# Minibinder variants against a bacterial P-II nitrogen regulator

An isoleucine on a strand near the target's C terminus is the landmark of this site: its backbone pairs with a binder strand while its side chain nestles against a binder helix. The target is a bacterial P-II family nitrogen regulator, and its partner is an 83-residue minibinder. Every structure and binding effect described here is a computational prediction, not a measurement.

Target sequence: MKIITAVVRPFKLDELRHAIAQLGVQGVTVTEVYEAEHGPRAKLEIAVDDTIVEPVLEAIANVSRTGRIGDGKIFVGNLEQAIRIRTGETGTAAT

Starting design: GVEELLERLRRDPTTKAELIEALVEVVRAARGDLAIIERALRAFAERARAVGIPLVAHMRLNGEVINVHVPPEAGPPEEYDIN

Predicted complex (target, then binder):
Amino acid sequence: MKIITAVVRPFKLDELRHAIAQLGVQGVTVTEVYEAEHGPRAKLEIAVDDTIVEPVLEAIANVSRTGRIGDGKIFVGNLEQAIRIRTGETGTAAT
Amino acid sequence: GVEELLERLRRDPTTKAELIEALVEVVRAARGDLAIIERALRAFAERARAVGIPLVAHMRLNGEVINVHVPPEAGPPEEYDIN
């Protein structure tokens, strides 16, 4: 399992959420953040199975790109655990 | 019970694996009680900070799932600049 963190321009958020949803991704958390160099940004945290990491990365990059400095960054890390609160299931069963 | 598991989460874990396991035990014992879940998340964060383990645990999907991961700033994640 991976956790993808994307920090993007806020006005791209709606299009980005749509593109990610079309890939069948659930479990997208969006928070508002502030970057010292760029000001307000949208941070998306996306839990994905290993098999769809590359399509999701491509979708984020393609939607978020404007060609200007400050389009954003994408981080890919390990999702160490996921726990479904109602059932206590863990791992991919919880995503 | 739950209060004992919360106390163990606060005091006992010293490794990443122990910290995650202690959280899972509390969450399972909580049986969907979000007040207990929020106490568990606070205990997890406090313990992780106290022992220097760079893990975060976040509630997602309006209280349906907890994700545990290394925050981007703390570990060597793969980083991509969009432009």

That isoleucine is target I83, covered in the starting design by L23, V24 and V27 of the binder's second helix. Binder E64, I66 and V68 form backbone hydrogen bonds along the target stretch from E80 to I85. Near the binder's C terminus, its E78, Y80 and I82 pair in the same way with target V76, I74 and G72.

Each round makes one mutation in the current lead, which at first is the starting design. A mutation is carried forward only if it improves predicted binding.

## Round 1: D81->S

With D81->S, predicted binding is essentially unaffected. Binder D81 lies in the third strand and only grazes target G72 and K73, and serine keeps just a faint touch on G72. The aspartate forms no salt bridge with that lysine, so its charge probably has little work to do here.

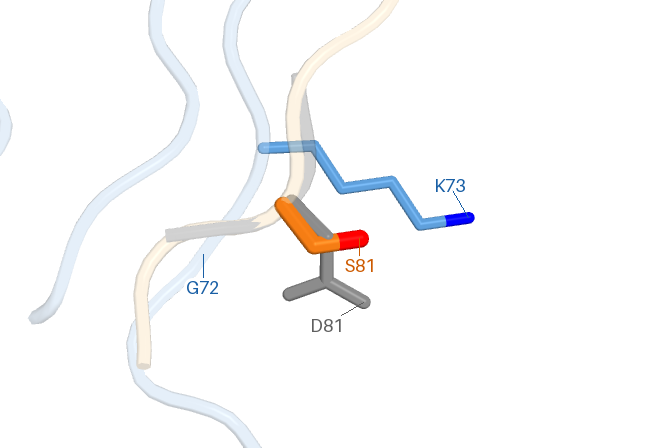
Binder D81->S, with the old side chain in gray, the new one in orange, and target G72 and K73 in blue. Here and below, any dashes link polar atoms that lie close in one sampled model; a bond that most other predictions lack is treated as absent in the text.

## Round 2: N67->V

The binder carrying N67->V roughly matches the current lead in modelled binding. Asparagine and valine both rest against target L79 from the binder's second strand. Elsewhere, binder L55 picks up target E80, while binder P72 lets go of target T5 and F75. Giving the target leucine a more hydrophobic neighbor brings no evident net benefit.

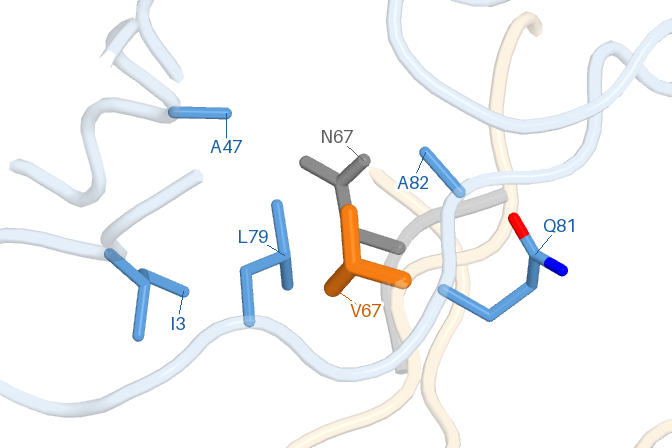
Binder N67->V with target I3, A47, L79, Q81 and A82.

## Round 3: V68->P

For V68->P, the computed call is far worse. Binder V68, in the second strand, makes backbone hydrogen bonds with target E80 and Q81 and leans on Q81. The proline variant cannot be placed reliably on the target. Proline has no amide hydrogen to donate and restricts backbone geometry, so it probably breaks the strand pairing.

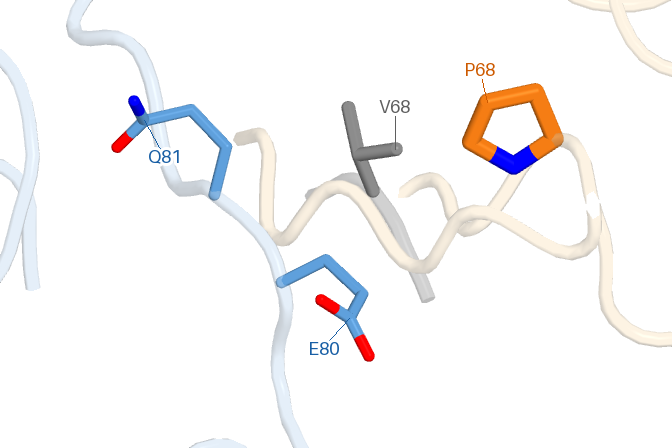
Binder V68->P, overlaid on the earlier design's pose, with target E80 and Q81.

## Round 4: K16->F

The K16->F variant is predicted to bind far less tightly than the current lead. Binder K16, in the second helix, lies against target E80 and forms a salt bridge with it. With phenylalanine, no convincing bound arrangement emerges. The lost charge pair may contribute, or a bulky nonpolar ring may simply fit badly beside the glutamate; this mutation cannot separate the two.

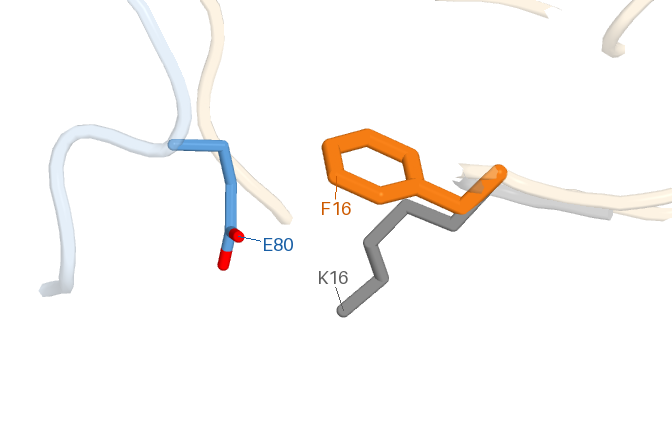
Binder K16->F, overlaid on the earlier design's pose, with target E80.

## Round 5: L23->R

Predicted affinity for L23->R is severely compromised. Binder L23 belongs to the hydrophobic face of the second helix that covers target I83, and the arginine variant has no dependable position on the target. A likely reason is that a long, charged side chain is costly to bury among nonpolar groups, which could disturb both the interface and the binder's own fold.

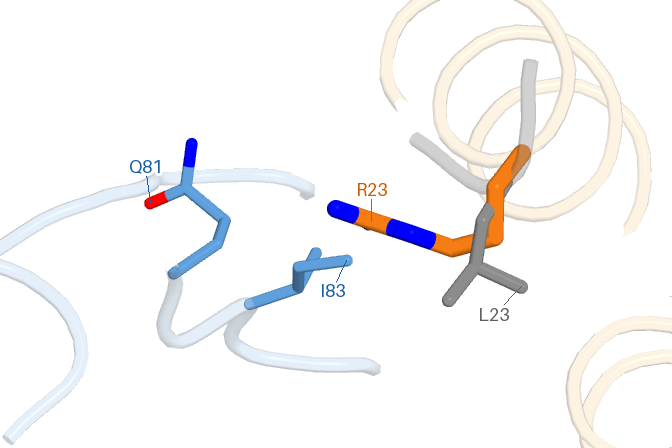
Binder L23->R, overlaid on the earlier design's pose, with target Q81 and I83.

## Round 6: N83->V

With N83->V, predicted binding suffers. N83, the binder's C-terminal residue, hydrogen-bonds to the backbone of target R68. Valine loses that bond and merely brushes target R65 and D71. This polar target loop seems to favor a residue that engages it through a hydrogen bond, and valine offers no firm contact in exchange.

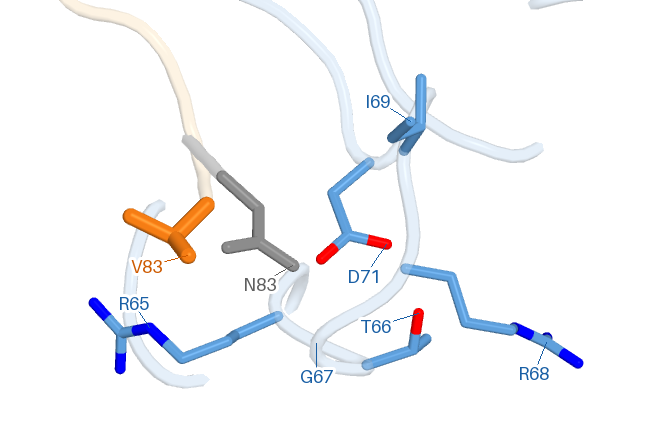
Binder N83->V with target R65, T66, G67, R68, I69 and D71.

## Round 7: Y80->V

Carrying Y80->V, the binder is about level with the current lead in computed binding. Binder Y80, in the third strand, spreads its ring over target L57, I74 and V76. Valine gives up that packing but keeps the backbone hydrogen bond with target I74, and binder P77 settles against target F75. The backbone pairing may matter more here than the ring, or the new contact may offset the loss.

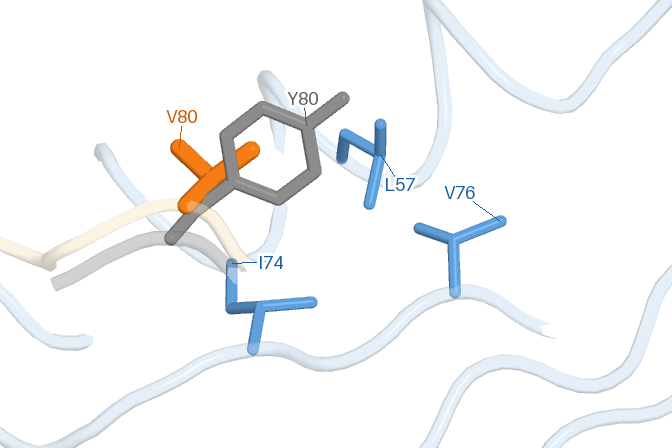
Binder Y80->V with target L57, I74 and V76.

## Round 8: N83->H

For N83->H, the predicted call is no real difference. The binder's terminal residue again loses its bond to target R68, but this time a backbone hydrogen bond to target R65 takes its place. Read alongside round 6, this suggests that the particular bond is replaceable as long as some polar attachment to the loop remains.

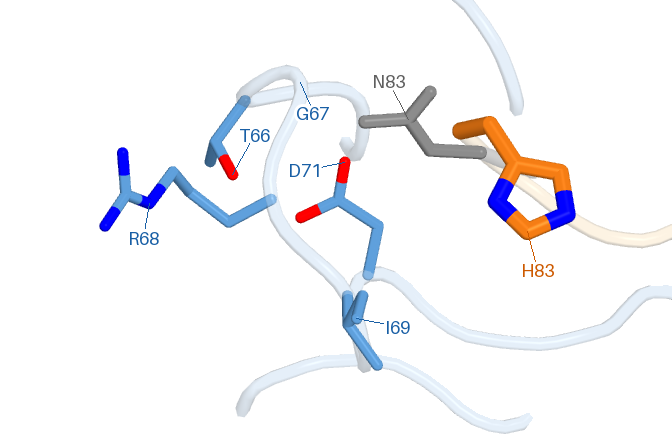
Binder N83->H with target T66, G67, R68, I69 and D71.

## Round 9: H69->L

The H69->L variant is expected to bind about as tightly as the current lead. Binder H69, in the second strand, touches target I3 and L79, whereas leucine keeps only L79. Binder L55, L61 and E79 gain packing against target E80, T31 and K73 respectively, and binder P72 parts from target T5 and F75. These gains and losses appear to balance.

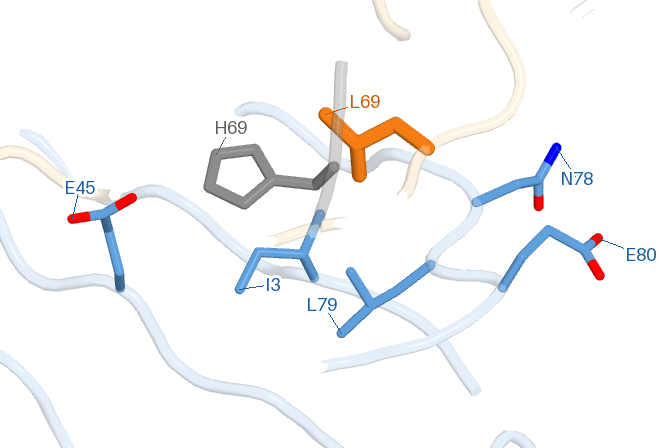
Binder H69->L with target I3, E45, N78, L79 and E80.

## Round 10: L61->G

Modelled affinity for L61->G is largely unaltered. Binder L61 sits in the loop between the first and second strands and rests on target G27, while glycine makes no lasting contact. Binder L55 also gains target E80, and binder P72 loses target T5. Removing the whole side chain has no clear cost, so the leucine probably contributes little.

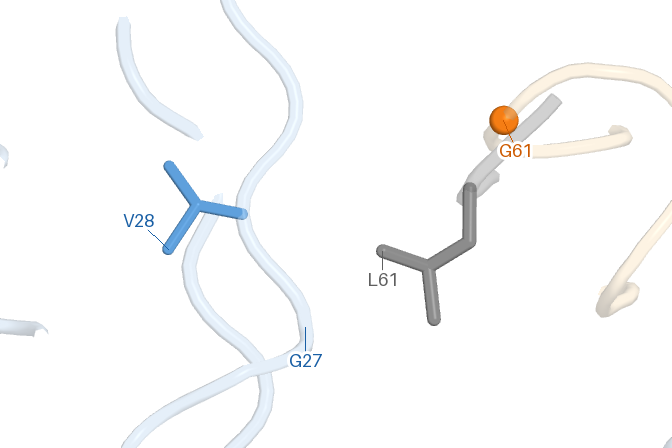
Binder L61->G with target G27 and V28.

## Round 11: P77->Y

With P77->Y, predicted binding improves. Binder P77, in the loop just before the third strand, only skims target F75 and V76. Tyrosine lies across target I3, F75, V76 and G77, and its broad ring plausibly covers a mostly nonpolar surface that proline leaves open. Binder L55 and R60 also come into contact with target E80 and G27 respectively. This variant becomes the current lead.

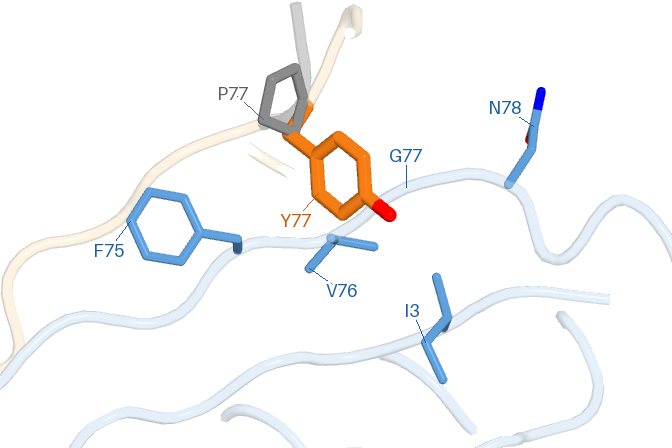
Binder P77->Y with target I3, F75, V76, G77 and N78.

## Round 12: V68->P

The binder carrying V68->P, now alongside Y77, falls far short of the current lead in predicted binding. As in round 3, the valine pairs with the backbone of target E80 and Q81, and the proline variant yields no trustworthy complex. The added tyrosine packing apparently cannot make up for a disrupted second strand.

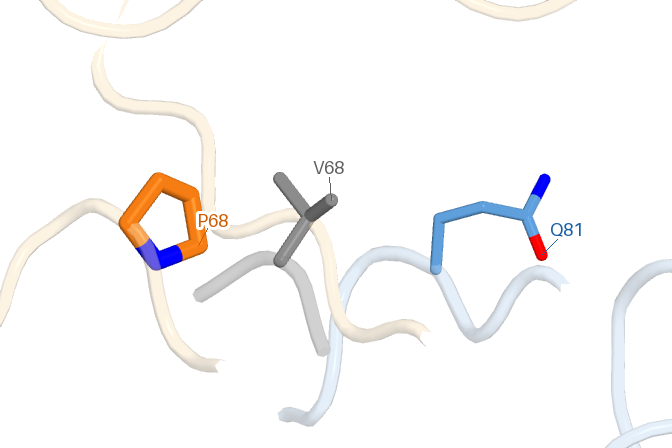
Binder V68->P, overlaid on the earlier design's pose, with target Q81.

## Round 13: V70->H

For V70->H, the computed call is no appreciable difference. Binder V70, in the loop after the second strand, hardly reaches target E80. Histidine presses against that glutamate and hydrogen-bonds to it, but binder L55 loses its own contact with the same residue. The exchange may be roughly even, and a surface hydrogen bond often adds little because water competes for both partners. The current lead keeps valine.

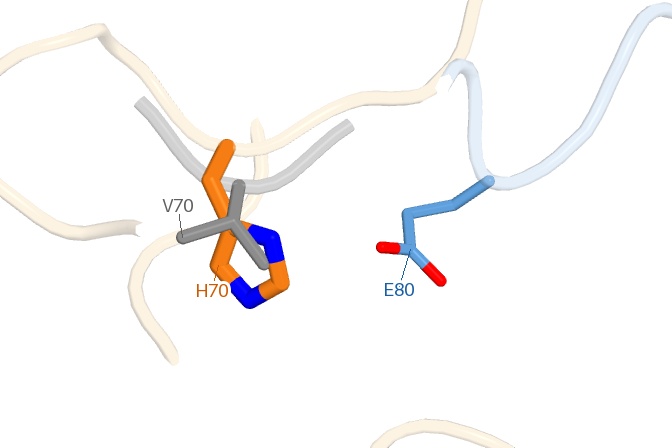
Binder V70->H with target E80.

## Round 14: L61->D

The L61->D variant is predicted to bind more tightly than the current lead. Before the mutation, this binder loop residue has only glancing contact with target R17, V28 and T29. Aspartate forms a salt bridge with target R17, and it both pairs with the backbone of target V28 and sits against that residue. Binder H69 also gains a hydrogen bond to target E45.

Glycine at this position makes no clear difference in round 10, so the benefit probably comes from what aspartate adds more than from the removal of leucine. D61 joins Y77 in the current lead.

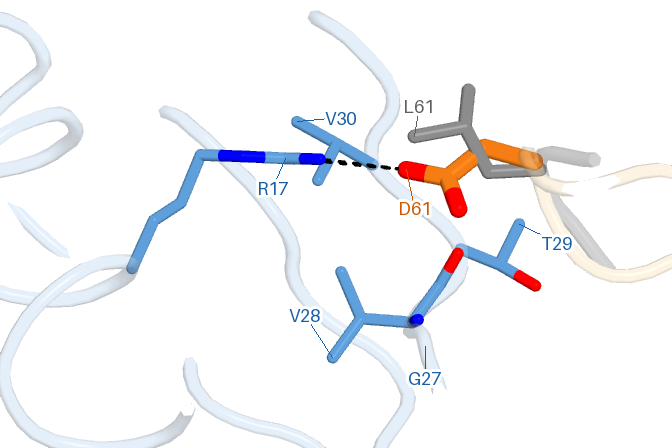
Binder L61->D with target R17, G27, V28, T29 and V30.

## Round 15: P72->K

Computed affinity for P72->K is badly compromised. Binder P72, in the loop between the second and third strands, rests on target T5 and F75. Lysine instead lies along target N78, L79 and E80, with a backbone hydrogen bond to N78, and the binder shifts on the target.

Binder I66 now pairs with target I85 and binder V68 with target I83, a slip of two residues in strand register. The salt bridges from binder D61 to target R17 and from binder E64 to target R84 disappear, as does the contact between binder M59 and target I85. Rounds 2 and 9 lose the proline's packing without a clear penalty, so its main role may be to shape the loop and keep the strands aligned. The current lead retains proline.

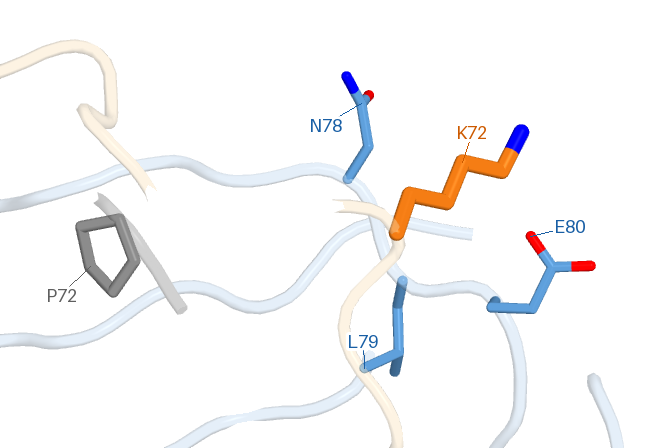
Binder P72->K, with the old binder overlaid on the new pose, beside target N78, L79 and E80.

## Round 16: R60->T

With R60->T, predicted binding improves greatly. Binder R60, in the loop next to D61, touches target G27 and hydrogen-bonds to the backbone of target Q26. Threonine keeps only the G27 contact. Packing is also lost between binder K16 and target E80, and between binder V65 and target R84.

These contact changes do not explain the gain. One possibility is that a short, branched residue that favors an extended backbone steadies the loop against the neighboring target strand. The mutation is carried forward.

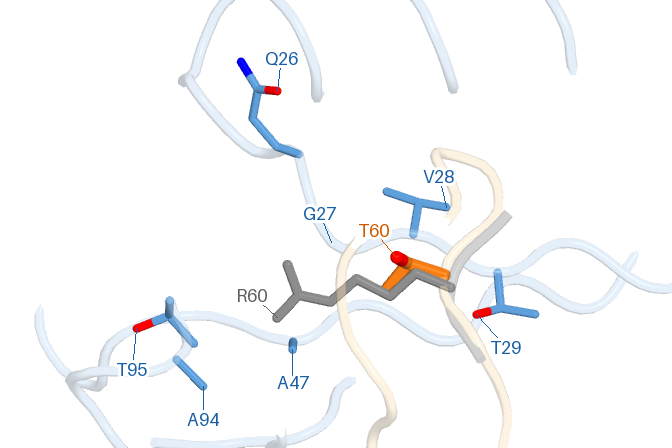
Binder R60->T with target Q26, G27, V28, T29, A47, A94 and T95.

## The best design of the series

The top-ranked design combines P77->Y, L61->D and R60->T. Its predicted binding is far better than that of the starting design, and its interface is modelled with confidence.

Final design: GVEELLERLRRDPTTKAELIEALVEVVRAARGDLAIIERALRAFAERARAVGIPLVAHMTDNGEVINVHVPPEAGPYEEYDIN

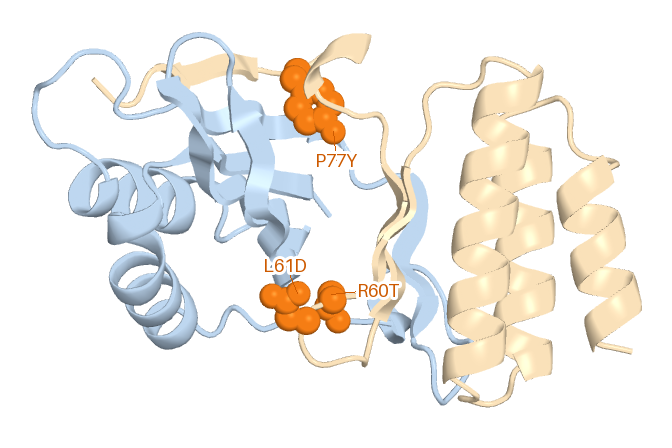
The whole final complex, with the target in pale blue, the binder in pale orange, and the side chains that differ from the start (binder T60, D61 and Y77) as orange spheres.

## What this target wants from a binder

The predictions favor a binder that pairs with the target's strands and covers the nonpolar side chains beside them. Binder E64, I66 and V68 follow the target backbone from E80 to I85, while binder E78, Y80 and I82 follow it from G72 to V76. Hydrophobic residues supply the cover, with binder L23, V24 and V27 over target I83, and binder I37, M59 and I66 over target I85. Of these covering residues, only L23 is tested.

Around that core, the predictions favor a broad aromatic ring at binder position 77, facing target I3 and F75, and a short acidic side chain at binder position 61, facing target R17. They strongly prefer threonine to arginine at binder position 60, for reasons that remain uncertain. They also favor keeping proline at binder position 72 and a polar residue such as asparagine or histidine at binder position 83. Binder positions 67, 69, 70, 80 and 81 each tolerate the one substitution tried.

The binder changes that the predictions disfavor are proline within the paired strand at position 68, arginine in the hydrophobic helix face at 23, lysine in place of the loop proline at 72 and, less severely, valine at 83. Phenylalanine at binder position 16 is also strongly disfavored, even though the lysine there is not among the final design's steady contacts.